Nanobody design against a NIPSNAP domain-containing protein

The target is a NIPSNAP domain-containing protein from the Terrabacteria group. The site addressed here consists mostly of helical surface, with some strand and loop residues, and mixes charged side chains with aromatic ones.

Target sequence: MFYEIRRYQTRPGRRKEWVSFMEEVIIPFQTAQGMNVIASFIDEEDPDGYVWLRRFADEAERVRLYEAVYQSERWQQEIGPRVDELLFREKIQVTRAVPTPASELR

Starting nanobody (VHH) sequence: EVQLVESGGGLVQPGGSLRLSCAASGFTLSKFAMSWVRQAPGKGLEWIGVIFGGGYTDYNPSLKSLVTISRDNSKNTLYLQMNSLRAEDTATYYCARGIWYGDSIYELRMDIWGQGTTVTVSS

Here is the predicted structure of the unmutated complex.
Amino acid sequence: MFYEIRRYQTRPGRRKEWVSFMEEVIIPFQTAQGMNVIASFIDEEDPDGYVWLRRFADEAERVRLYEAVYQSERWQQEIGPRVDELLFREKIQVTRAVPTPASELR
Amino acid sequence: EVQLVESGGGLVQPGGSLRLSCAASGFTLSKFAMSWVRQAPGKGLEWIGVIFGGGYTDYNPSLKSLVTISRDNSKNTLYLQMNSLRAEDTATYYCARGIWYGDSIYELRMDIWGQGTTVTVSS
Repeated sequence: MFYEIRRYQTRPGRRKEWVSFMEEVIIPFQTAQGMNVIASFIDEEDPDGYVWLRRFADEAERVRLYEAVYQSERWQQEIGPRVDELLFREKIQVTRAVPTPASELR
Repeated sequence: EVQLVESGGGLVQPGGSLRLSCAASGFTLSKFAMSWVRQAPGKGLEWIGVIFGGGYTDYNPSLKSLVTISRDNSKNTLYLQMNSLRAEDTATYYCARGIWYGDSIYELRMDIWGQGTTVTVSS
């Protein structure tokens, strides 16, 4: 079991729009495919920063869910172009993490 | 039958400019991330840059000042403008269609490649 801690950098002035797109389109779509979305946050110091967390049971599940989401026609041709408009794809950072023994998230 | 066909390569003098074309057929170019990649003789592949479906571009930092990627959606054609060419820019240049295996630039995989067009920069 592991988490992905995902940090996105939105284009200037587009973070509110990104949050709405995440909550109304992306998260529901990914959850419907079986993604376990744990939390999402805006960065209080960087007005264009967005952070969110997903959890996976193992690498096989991550691979399977990535295929279901990202190779879908909806992602490739509908959602993806909107992501291009709202984020810097080259600034996405992903940290793969496991909980420490006393962590509240397990 | 999805195809990418590069053209516009040839011999150019140092300091010269060249515009490469990549004609796409069998799919709508503007719905995909499209990349240019080059391979110098005896070297590995070097990514040049990408134009995203939304129209934004991103470049290899070492090449950013020398290249511009554009597209003409009415002709379903991708372009690479290269300026101030040097001998080290001698390579085969490929265009490629990207598909996403995630949302980061590092999760963009090229699934369809052209045959390449050769650029030789020689005095």

All structures and binding effects described here are computed, and none has been measured in a laboratory. Residues are numbered sequentially along each chain, not by an antibody scheme.

The starting binder engages mainly through its CDR2 and CDR3 loops. CDR2 faces target R11, D84, E85, R89 and E90, while CDR3 reaches target R6, Y8, Q71, Q76, R89, E90 and I92. Each candidate is built on and compared with the baseline, the best design up to that point.

1. The CDR3 change I105Q reduces predicted binding. Binder I105 lies against target R89 and E90, and with glutamine in its place the binder cannot be positioned reliably. A hydrophobic side chain may suit the carbon stems of these charged residues better than a polar amide does. The starting design remains the baseline.

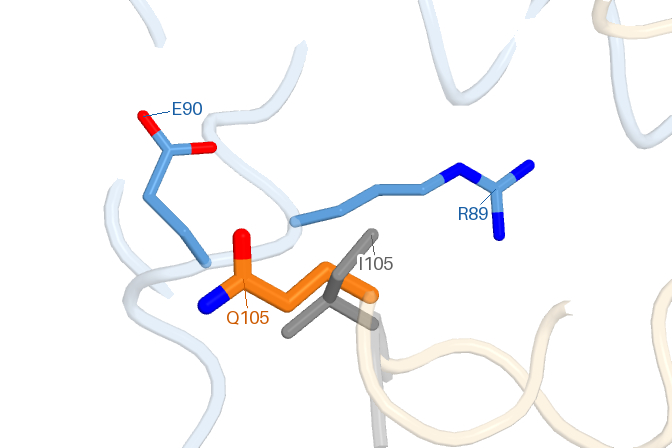
I105Q is shown beside target R89 and E90, with the old side chain in gray, the new one in orange and target residues in blue. Dashes in these pictures mark polar contacts in a single prediction; the text goes by what most predictions agree on, which may be fewer bonds.

2. Combining Y101G and I105V in CDR3 gives a candidate that scores below the baseline. Glycine removes the ring that rests on target Q71, and valine shortens the side chain next to target R89 and E90. The modelled complex is too uncertain to show new contacts, and the loss cannot be assigned to either change. Neither is kept.

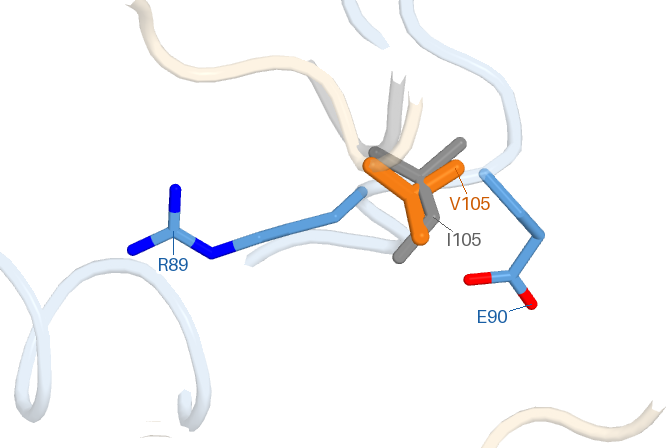
I105V is shown with target R89 and E90.

3. With Y101L alone, predicted binding is essentially unchanged. Leucine contacts target Q71 as tyrosine does, which suggests that this CDR3 position does not need an aromatic ring or a hydroxyl. The baseline retains Y101.

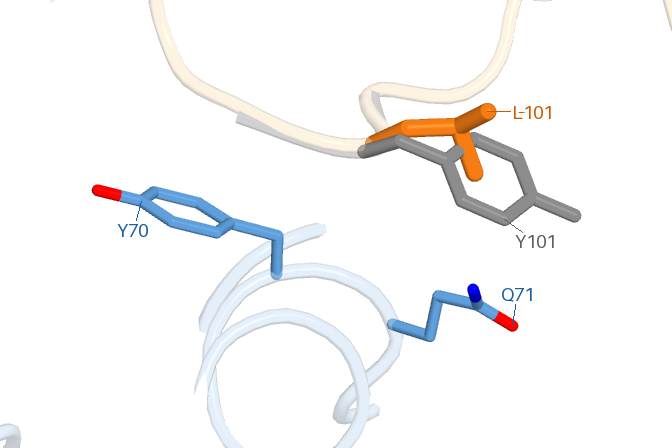
Y101L appears next to target Y70 and Q71.

4. Pairing Y56S in CDR2 with Y101L reduces predicted binding. In the baseline, binder Y56 lies across target R11 and E85, but this candidate has no dependable placement. Because Y101L alone is neutral, Y56S is the likely cause, perhaps because serine is too short to cover the same surface. The pair is dropped.

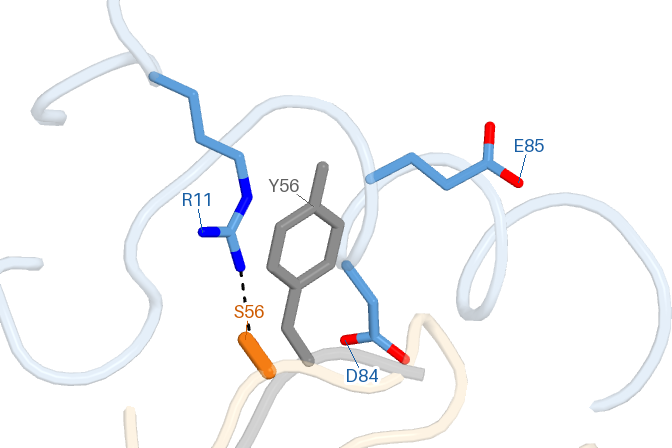
Y56S is drawn with target R11, D84 and E85.

5. The CDR2 change D58Y improves predicted binding. Binder D58 holds a negative charge close to target E90, which is also negative, whereas tyrosine rests against that glutamate. The gain plausibly reflects both relief of repulsion and added contact surface. D58Y enters the baseline.

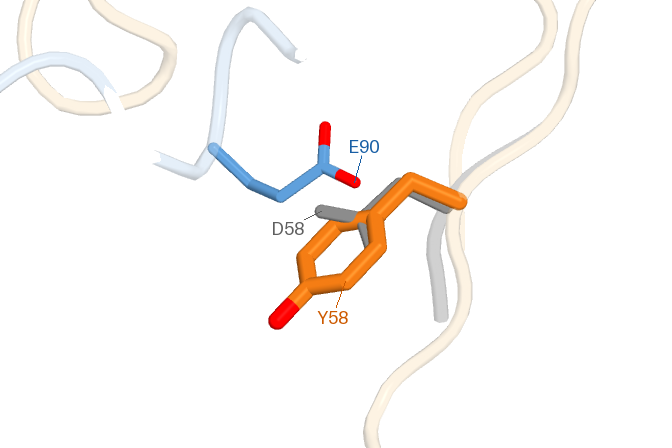
D58Y is shown beside target E90.

6. A candidate carrying W100Y in CDR3 scores far below the baseline. In the current baseline, binder W100 leans on target R89 and forms a backbone hydrogen bond with target Q71. The tyrosine variant cannot be placed with confidence, so its contacts are unknown, but the broad indole ring may cover the arginine in a way that a smaller ring cannot. W100 stays.

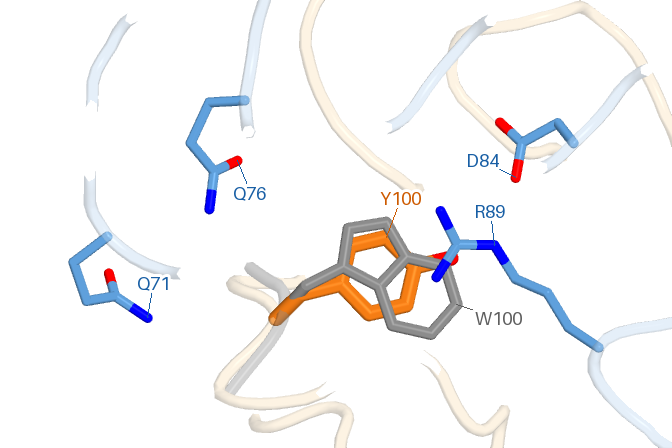
W100Y appears among target Q71, Q76, D84 and R89.

7. Y58K reduces predicted binding. Lysine at this CDR2 position still touches target E90, but the model shows no salt bridge despite the opposite charges. Taken with candidate 5, this suggests that a neutral ring serves better here than a charge of either sign. Y58 is retained.

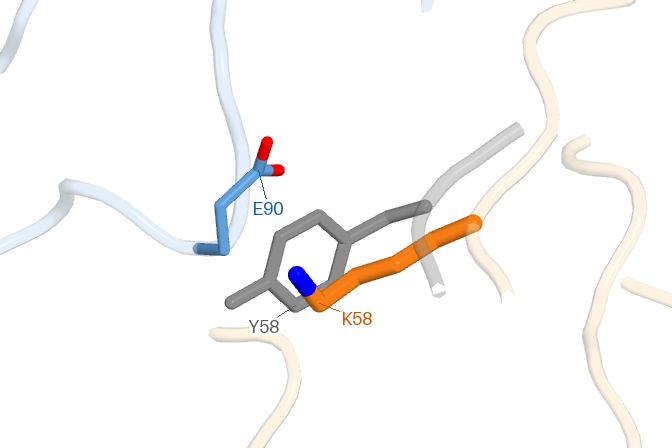
Y58K is drawn next to target E90.

8. With F52Y in CDR2, the candidate scores above the baseline. The ring keeps its contacts with target D84 and R89, and the added hydroxyl forms a hydrogen bond to target E90. The benefit probably comes from gaining a polar partner without giving up existing packing. F52Y is carried forward alongside D58Y.

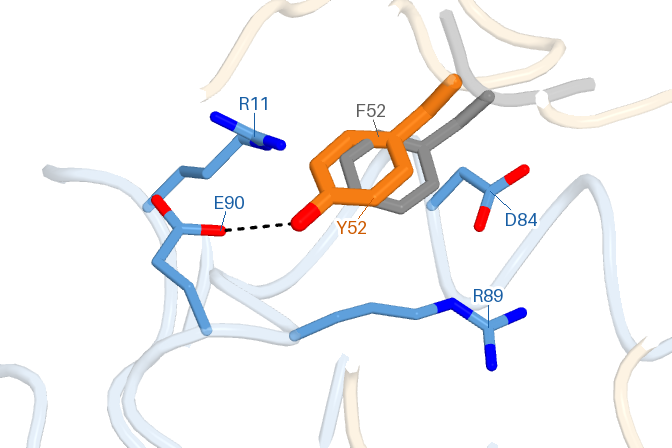
F52Y is shown with target R11, D84, R89 and E90.

9. W100Y, now made on the baseline containing Y52, again greatly reduces predicted binding. Tyrosine preserves the contact with target R89 and the backbone hydrogen bond to target Q71, but lacks the one that W100 makes to target Q76 in this baseline. Since candidate 6 suffers similarly without that bond to lose, the size and shape of the indole are the more consistent explanation. The change is discarded.

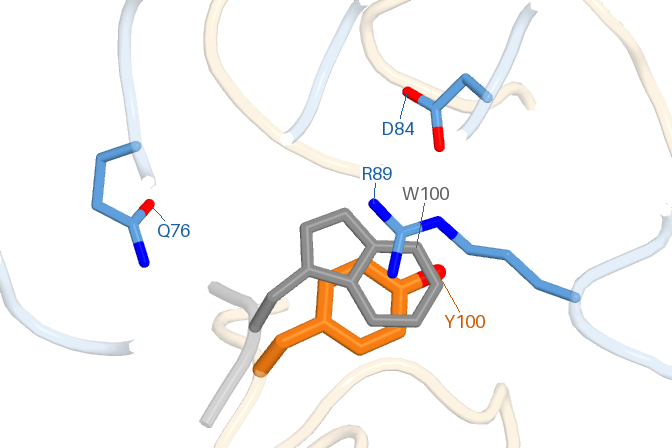
W100Y is shown near target Q76, D84 and R89.

10. Together, G53S in CDR2 and Y101L in CDR3 improve predicted binding. Binder S53 hydrogen bonds to target D84, replacing the backbone bond made by glycine, while L101, like the tyrosine before it, only grazes target Y66, Y70 and Q71. Elsewhere, binder D103 settles against target Y8 and Y70, giving up its salt bridge to R6 and its contact with I92, and binder W100 loses its backbone bond to target Q76. The earlier neutral result for Y101L hints that serine matters more, but neither change is isolated on this baseline. Both are carried forward.

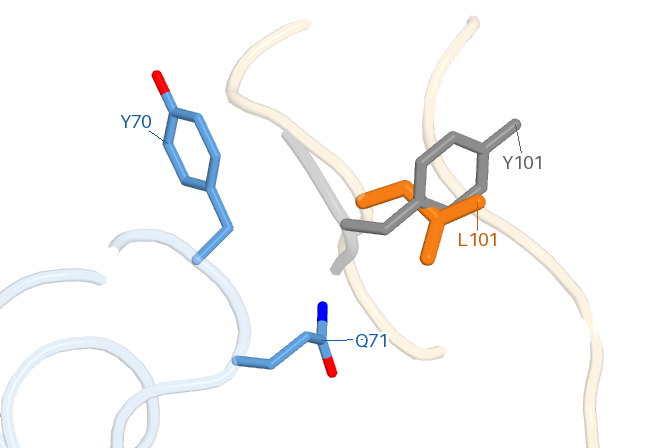
Y101L is drawn with target Y70 and Q71.

11. Y56F leaves predicted binding about the same. Phenylalanine sits against target R11 just as tyrosine does, so the ring appears to matter more than the hydroxyl at this CDR2 position. The baseline keeps Y56.

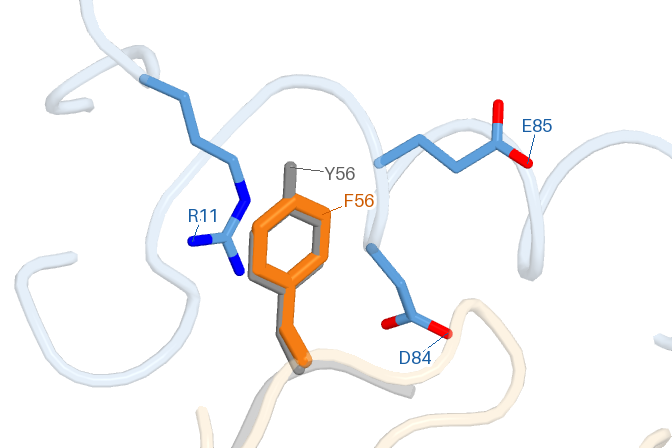
Y56F appears beside target R11, D84 and E85.

12. The CDR3 pair W100N and D103F scores far below the baseline. Binder N100 still touches target R89, with its backbone hydrogen bond going to target Q76 instead of Q71. Binder F103 keeps the backbone bond to R89 and reaches a hydrophobic cluster of target Y8, W18, I26, W52, Y70, W75 and V83, but loses the hydrogen bond to Y8. The wider contact does not yield a better design. Loss of the indole, the aspartate or both could be responsible, and neither change is adopted.

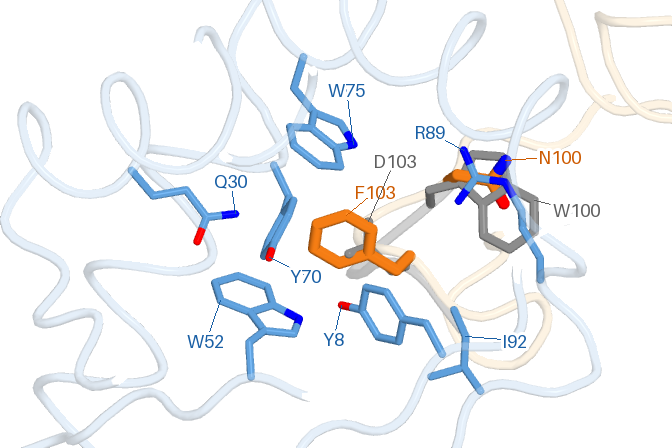
D103F and W100N are shown with target residues including Y8, W52, Y70, W75 and R89.

13. Predicted binding is reduced by Y56W in CDR2. Tryptophan maintains the contact with target R11, while binder S53 gains a backbone hydrogen bond to target D84 and binder I105 no longer rests against target R89. The bulkier ring may shift the interface unfavorably. Considered with serine and phenylalanine, it points to a six-membered ring as the best fit among those tried, and Y56 stays.

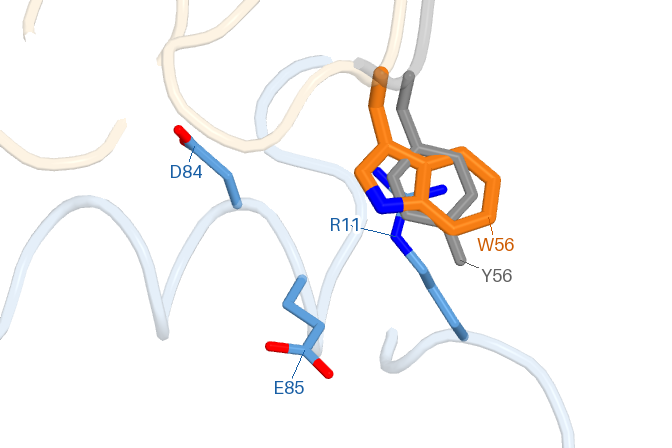
Y56W is drawn near target R11, D84 and E85.

14. The candidate with D103Q in CDR3 scores below the baseline. Glutamine retains the aspartate's interactions with target Y8, Y70 and R89, and adds a hydrogen bond to Y70 and contact with W75. Binder S53 also gains a backbone bond to target D84. These contacts do not explain the decline, although the shorter, negatively charged aspartate may better suit a position near target R6 and R89. D103 is retained.

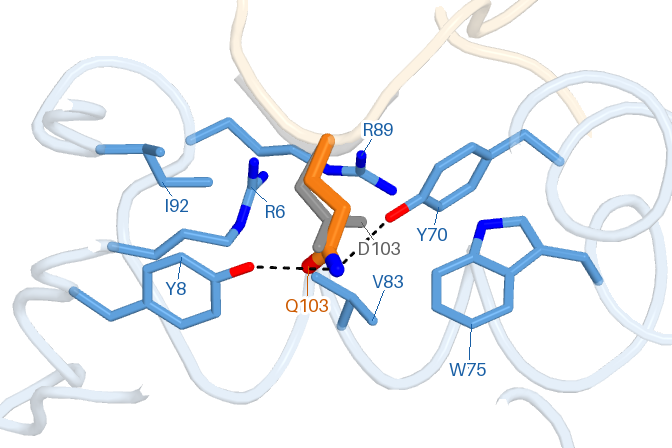
D103Q appears among target R6, Y8, Y70, W75 and R89.

15. After L101M in CDR3, predicted binding is effectively unchanged. Methionine, like leucine, makes only glancing contact with target Y66, Y70 and Q71, consistent with a tolerant position. A backbone hydrogen bond between binder S53 and target D84 appears again without evident benefit. L101 remains in the baseline.

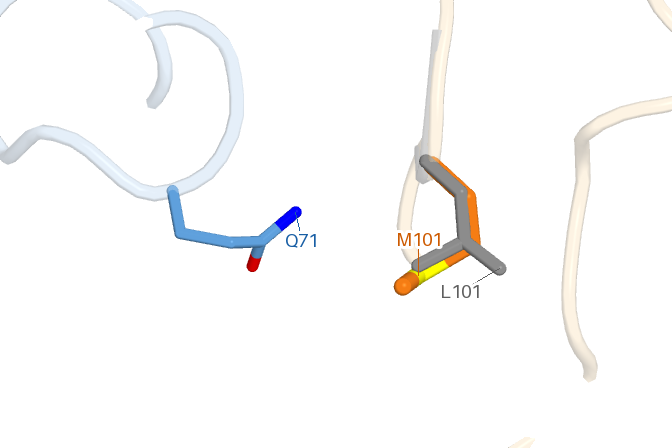
L101M is shown beside target Q71.

16. S53D in CDR2 combined with D103Y in CDR3 sharply reduces predicted binding. The replaced residues hydrogen bond to target D84 and Y8, respectively, and the candidate yields no trustworthy arrangement of the complex. Binder D53 might repel target D84, and tyrosine might crowd the space around position 103, but these effects cannot be separated. The baseline stands.

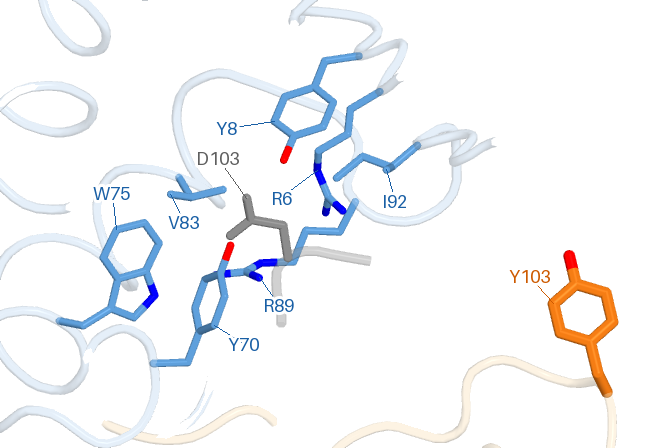
D103Y, with the variant laid onto the earlier design's pose, is shown among target R6, Y8, Y70, W75 and R89.

17. With Y52S in CDR2 and G102F in CDR3, the candidate scores far below the baseline. Serine removes the ring that contacts target D84 and R89 and carries a hydroxyl to E90. Phenylalanine adds bulk where glycine only brushes target Y70 and R89, and may restrict the shape of the loop. The binder's position is uncertain, and either change could account for the loss. Neither is kept.

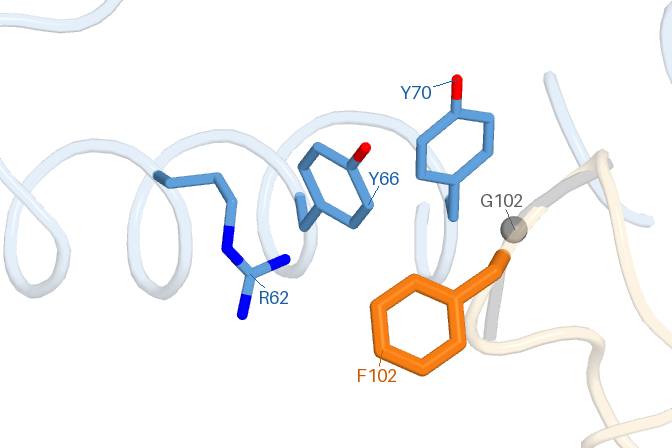
G102F is drawn with target R62, Y66 and Y70.

The best design overall is candidate 10, which carries F52Y, G53S, D58Y and Y101L. It scores far above the starting nanobody, and its interface is predicted with moderate confidence.

Final sequence: EVQLVESGGGLVQPGGSLRLSCAASGFTLSKFAMSWVRQAPGKGLEWIGVIYSGGYTYYNPSLKSLVTISRDNSKNTLYLQMNSLRAEDTATYYCARGIWLGDSIYELRMDIWGQGTTVTVSS

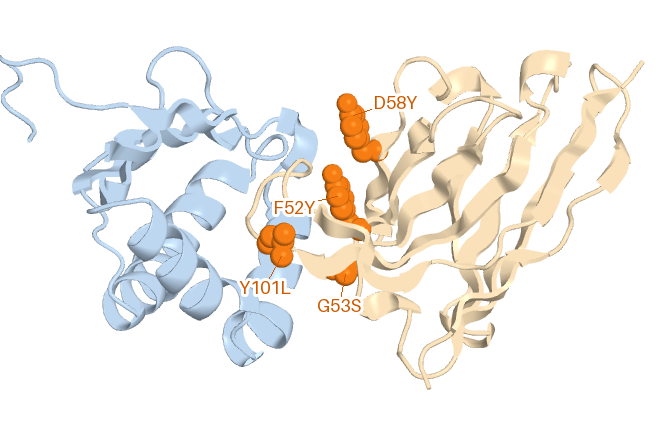
The whole final complex is shown with the target in pale blue, the binder in pale orange and the side chains that differ from the start as orange spheres.

For this target, the predictions favor a CDR2 that meets the charged surface with neutral rings and hydroxyl groups. Binder Y52 covers target D84 and R89 while hydrogen bonding to E90, and binder Y58 rests against the same glutamate. Position 56 suits tyrosine or phenylalanine beside target R11. Serine at 53 supplies a hydrogen bond to target D84, although its benefit is seen only together with Y101L.

In CDR3, the predictions favor tryptophan at 100 and isoleucine at 105, both against target R89, and aspartate at 103, hydrogen bonded to target Y8. Position 101 accepts tyrosine, leucine or methionine. They argue against aspartate or lysine at 58, serine or tryptophan at 56, a smaller ring at 100, and glutamine at 103 or 105. Aromatic residues at 102 or 103, aspartate at 53 and serine at 52 also warrant caution, though each appears only in a paired change. Extra contact around position 103 is not in itself a sign of better predicted binding.